Side-Chain Substitutions in a Nanobody Directed at PhnP

The starting design was a 120-residue nanobody that sat, mainly through its CDR2 loop, against strands of PhnP, a phosphonate metabolism protein from Pseudomonadota. All structures and binding outcomes described here were predicted by computer, not measured.

Target sequence: MTTFTFLGTGSSSQVPVYNCDCPACQRARSDESWVRRPCSAMLENTHGKWLIDSGLMDLTTRFAPHELKGILQTHYHADHAQGLLHLRWGVGLKIPVYGPIDEVGFADLYKNSGILDFQPGFSPFDTQRFPDFSVMAIPLQHSKPTVGYLISTFAGENLAYLTDTCGLADDVMQFLSALPLKYAIVDCSYPPATQPRNHNDLTQALAILAQLSPEQGFLTHIDHRVDAYLMEYPEALPPDVYLAKDGMQLVL

Starting nanobody: EVQLVESGGGLVQPGGSLRLSCAASGFSISSYYMAWFRQAPGKEREFVAESPKPGITDYGASVVGRFTMSRDDSKNTVYLQMNSLRAEDTAVYYCAARTATDRSDEYPYWGQGTLVTVSS

Residues are numbered sequentially along each chain, without an antibody numbering scheme. The backbones of binder G55 and T57 hydrogen-bonded to those of target V251 and Q249, and between them binder I56 rested on target Y183, Q216, F218 and L250. Binder Y33 and P52 lay against target Y242, while binder K53 and D58 formed salt bridges with target D240 and K245, respectively.

Each mutant carried one substitution in the binder and was compared with the reference, the best design up to that point.

1. For I56S, the predicted outcome was a large loss of affinity. The CDR2 isoleucine had covered target Y183, Q216, F218 and L250, and with serine the complex could not be modelled confidently. A small polar side chain probably left this mostly hydrophobic patch unfilled.

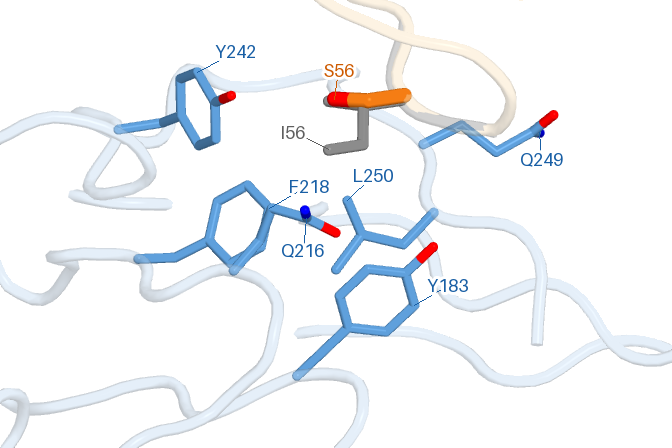
I56S overlaid on the reference pose near target Y183, F218 and L250, with the old side chain gray, the new one orange and target residues blue. Here and below, any dashes link polar atoms that lie close in one sampled model; the text counts only contacts that most of the models share.

2. Predicted binding by the G55F mutant trailed far behind that of the reference. Glycine had supplied a backbone hydrogen bond to target V251, but the mutant found no reliable placement. A bulky, rigid ring may have been hard to accommodate so close to the paired backbones.

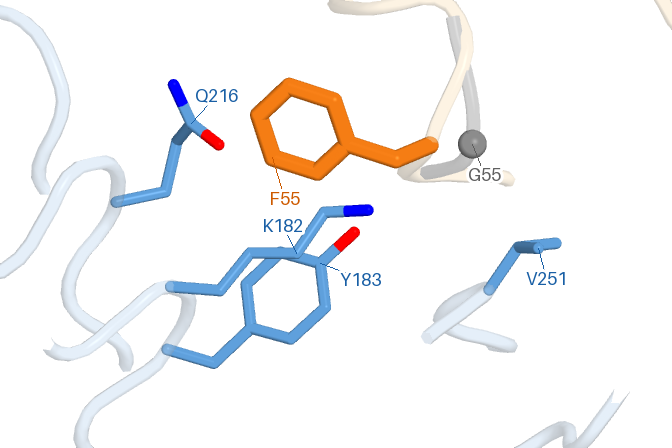
G55F overlaid on the reference pose near target K182, Y183 and V251.

3. The binder with D58A was predicted to outbind the reference and took its place. Alanine gave up the salt bridge to target K245 but still touched target M248. Elsewhere, binder I56 gained contact with M248, and binder F47 and S104 reached target S33 and W34, respectively. A small nonpolar group beside the methionine may have allowed a closer fit worth more than the ion pair.

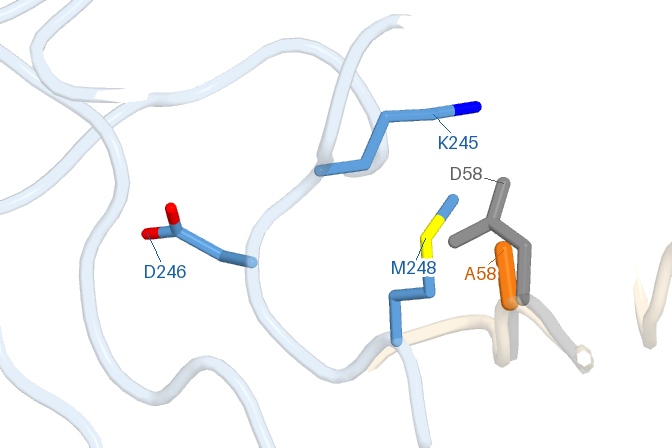
D58A with target K245, D246 and M248.

4. The computed verdict on P52F was sharply reduced binding. Phenylalanine kept the proline's contact with target Y242 and also reached target M248, but binder I56 lost its own contact with that methionine. Removing proline's compact, constraining ring may have disturbed the arrangement of CDR2.

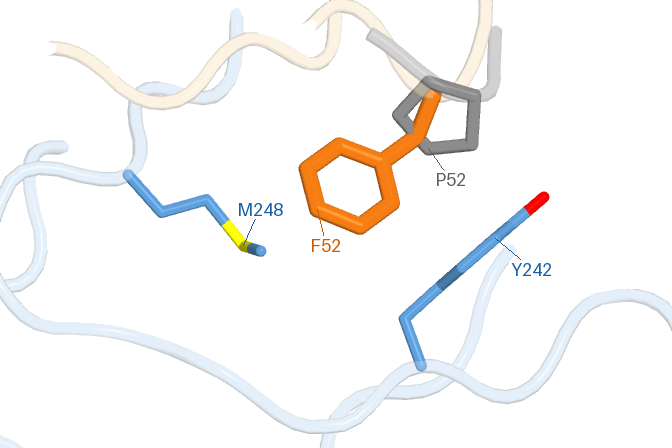
P52F with target Y242 and M248.

5. For G55L, essentially no change in affinity was predicted, and the reference stood. Leucine preserved the backbone hydrogen bond to target V251 and added packing against it. The position evidently had room for a side chain, although this hydrophobic contact brought no net benefit.

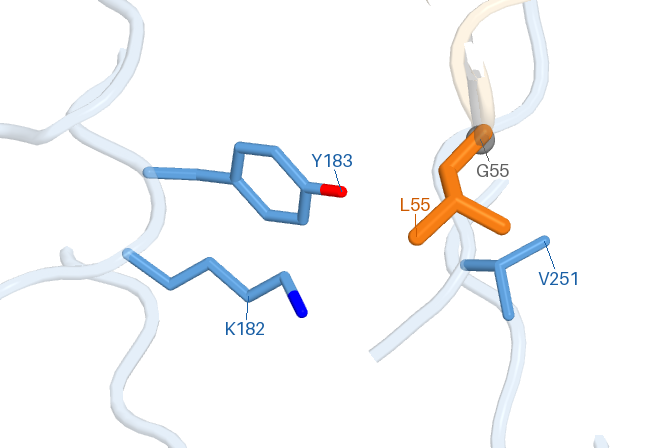
G55L with target K182, Y183 and V251.

6. Modelled binding by the T99S mutant fell short of the reference. Neither residue at this CDR3 position touched the target consistently. Binder R103 gained contact with target P234, but binder Y33 and I56 both lost target Y242, and I56 also lost target M248. The effect was presumably indirect, with threonine's methyl group helping to support the binding loops.

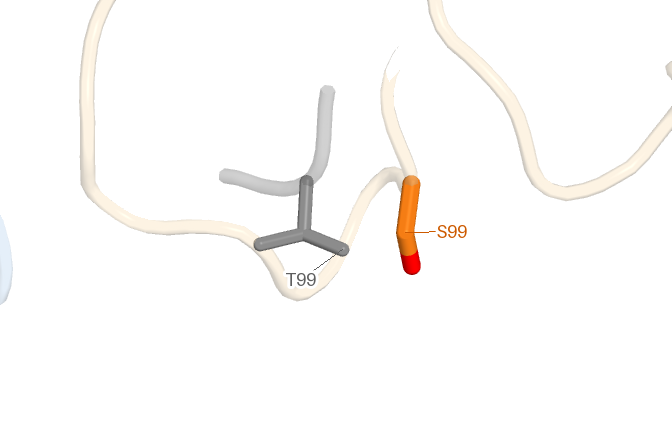
T99S, with no target residue near enough to be drawn.

7. The binder with S104A was expected to outperform the reference and succeeded it, retaining D58A. Alanine lay against target W34 as serine had, while neighboring binder D105 gained packing and a salt bridge with target R27. A methyl group probably suited the tryptophan ring better than a hydroxyl did, letting CDR3 settle against these helical residues.

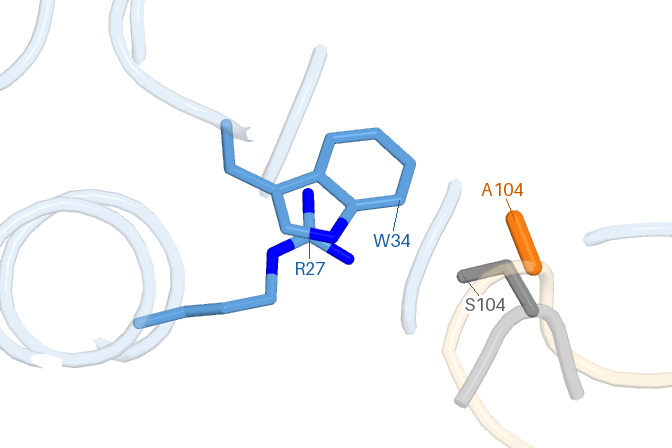
S104A with target R27 and W34.

8. The prediction for Y59E was greatly weakened binding. The CDR2 tyrosine had leaned on target Q249, whereas glutamate yielded no trustworthy pose. Replacing a broad aromatic surface with a flexible, charged group likely removed support beside the backbone pairing.

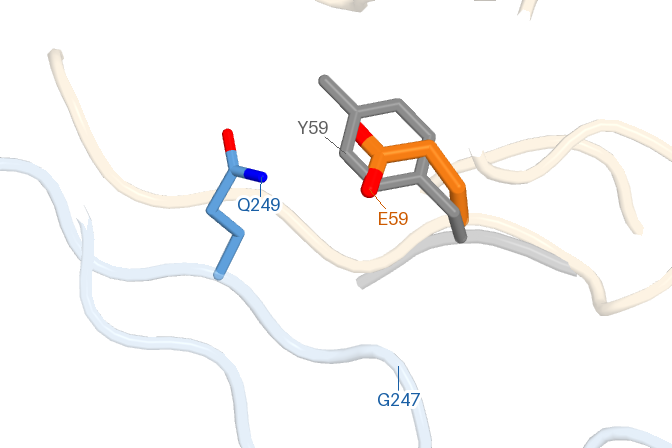
Y59E overlaid on the reference pose near target G247 and Q249.

9. For T101D, the calculation gave a steep drop in affinity. The CDR3 threonine had packed against target E235, and the mutant could not be placed with confidence. Threonine's small, neutral, polar side chain may have suited this spot, and aspartate would also have set one negative charge beside another.

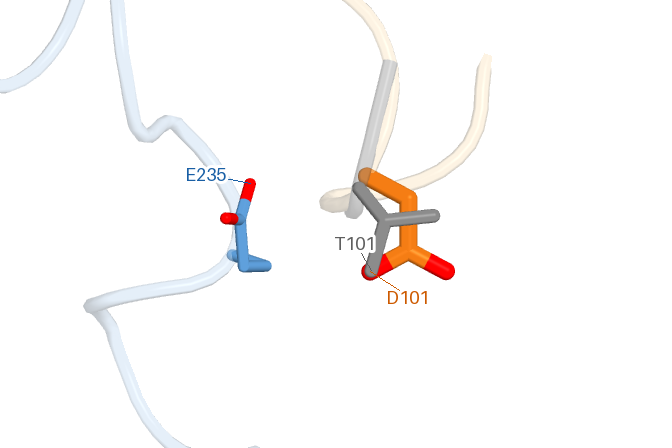
T101D overlaid on the reference pose near target E235.

10. Predicted binding by the R103N mutant lagged far behind that of the reference. Arginine had reached from CDR3 to lie against target M231 and hydrogen-bond to its backbone. Asparagine, which gave no dependable complex, was probably too short to cover the same surface.

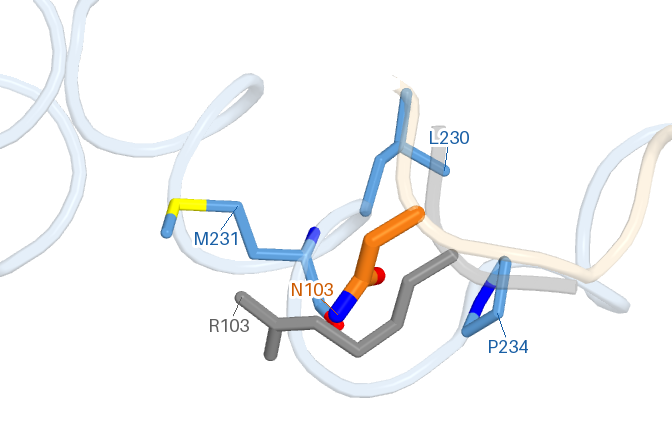
R103N overlaid on the reference pose near target L230, M231 and P234.

11. The binder with P52A was predicted to underperform the reference by a wide margin. Proline had rested on target Y242, and alanine left the pose uncertain. Since both a larger and a smaller replacement had fared badly, proline's particular shape or its restraint on the backbone seemed to matter.

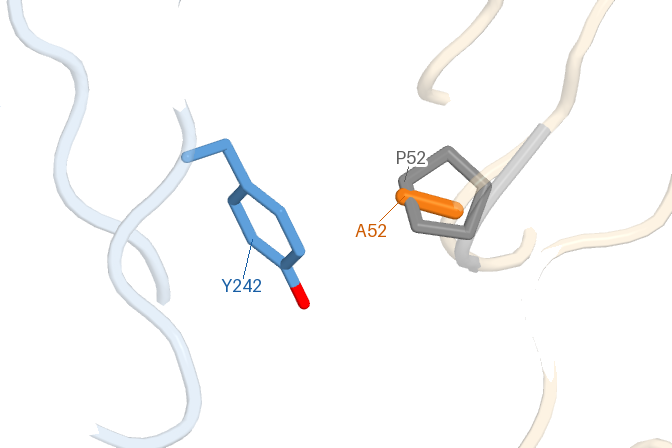
P52A overlaid on the reference pose near target Y242.

12. The modelled verdict on T101I was much poorer binding. No convincing pose emerged once the threonine beside target E235 was replaced. Isoleucine is uncharged and branched like threonine, so charge repulsion could not explain both losses at this position. Threonine's size together with its hydroxyl was a likelier requirement.

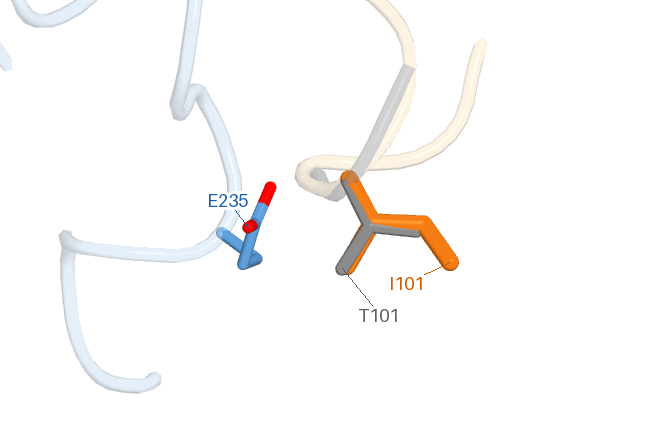
T101I overlaid on the reference pose near target E235.

13. For D102W, a loss of affinity was predicted. Both aspartate and tryptophan only grazed target P234, but the surrounding CDR3 contacts suffered. Binder T101 left target E235, binder R103 lost its hydrogen bond to target M231, and binder D105 no longer packed on target R27. The large ring may have shifted the loop without finding a useful surface of its own.

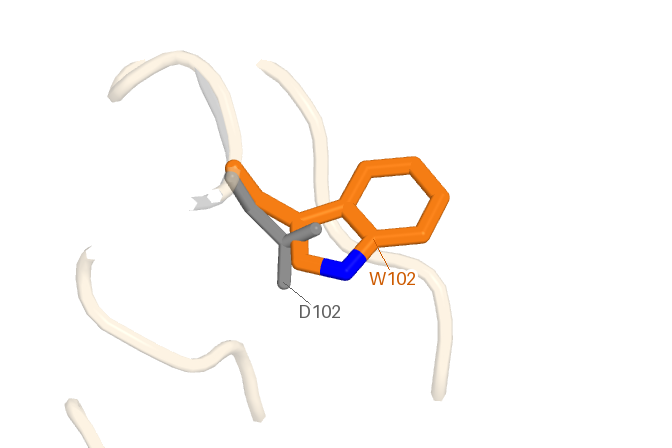
D102W, with no target residue close enough to be shown.

14. Computed binding by the Y33K mutant was far weaker than that of the reference. The CDR1 tyrosine had packed against target Y242, and lysine produced no credible pose. A flexible, charged chain was presumably a poor substitute for contact between two aromatic residues.

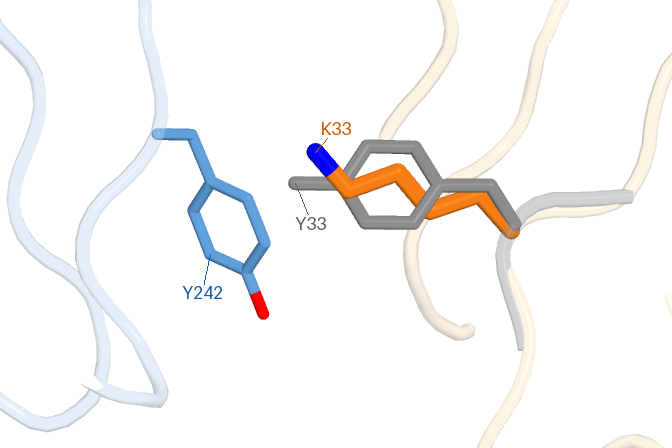
Y33K overlaid on the reference pose near target Y242.

15. The binder with G55T was predicted to bind better than the reference and replaced it. Threonine kept the backbone hydrogen bond to target V251, packed against that valine and added a hydrogen bond to target Y183. Binder K53 gained contact with target Y242, although binder R103 lost its hydrogen bond to target M231. Leucine had packed on V251 without benefit, so threonine's compact shape and hydroxyl probably made the difference.

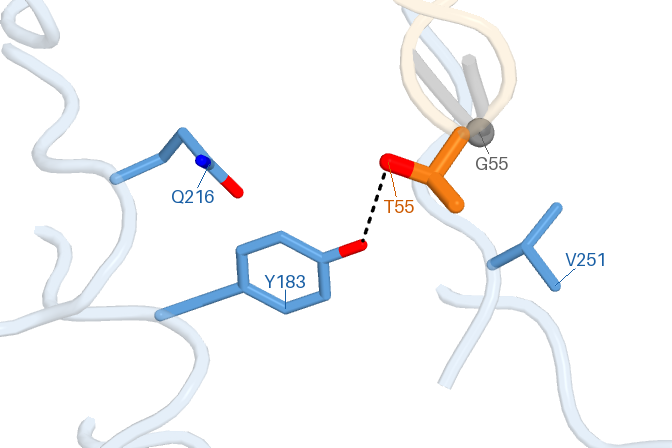
G55T with target Y183, Q216 and V251.

The best design overall combined G55T, D58A and S104A. Its interface was modelled with confidence, and it was predicted to bind far better than the starting nanobody.

Final nanobody: EVQLVESGGGLVQPGGSLRLSCAASGFSISSYYMAWFRQAPGKEREFVAESPKPTITAYGASVVGRFTMSRDDSKNTVYLQMNSLRAEDTAVYYCAARTATDRADEYPYWGQGTLVTVSS

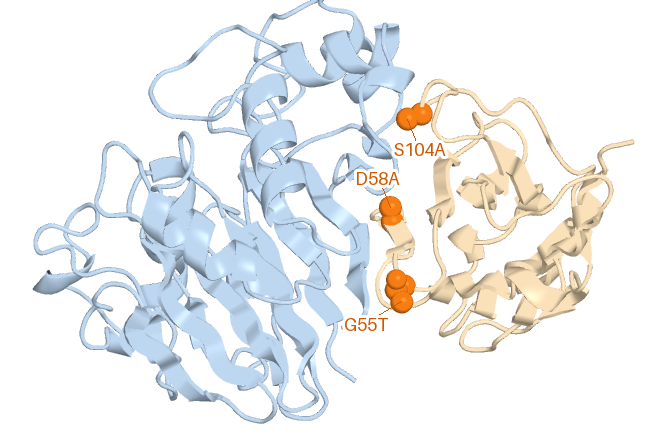
The final complex, with the target pale blue, the binder pale orange and the side chains at G55T, D58A and S104A as orange spheres.

Against PhnP, the predictions favored a CDR2 whose backbone paired with target V251, Q249 and G247 through binder positions 55, 57 and 59. They favored a small hydroxyl-bearing residue at 55 for target Y183, hydrophobic I56 over target F218, M248 and L250, alanine at 58 beside M248, and tyrosine at 59. Target Y242 was best served by binder Y33 and P52, with binder K53 alongside, bridging to target D240.

In CDR3, the predictions favored binder T101 beside target E235, the long R103 on target M231, and the small nonpolar A104 on target W34, with binder D105 paired to target R27. Binder T99 and D102 were worth keeping despite little or no direct contact. The changes to avoid were large rings at binder positions 52, 55 and 102, charged replacements at 33, 59 and 101, isoleucine at 101, and shortening at 52, 56, 99 and 103.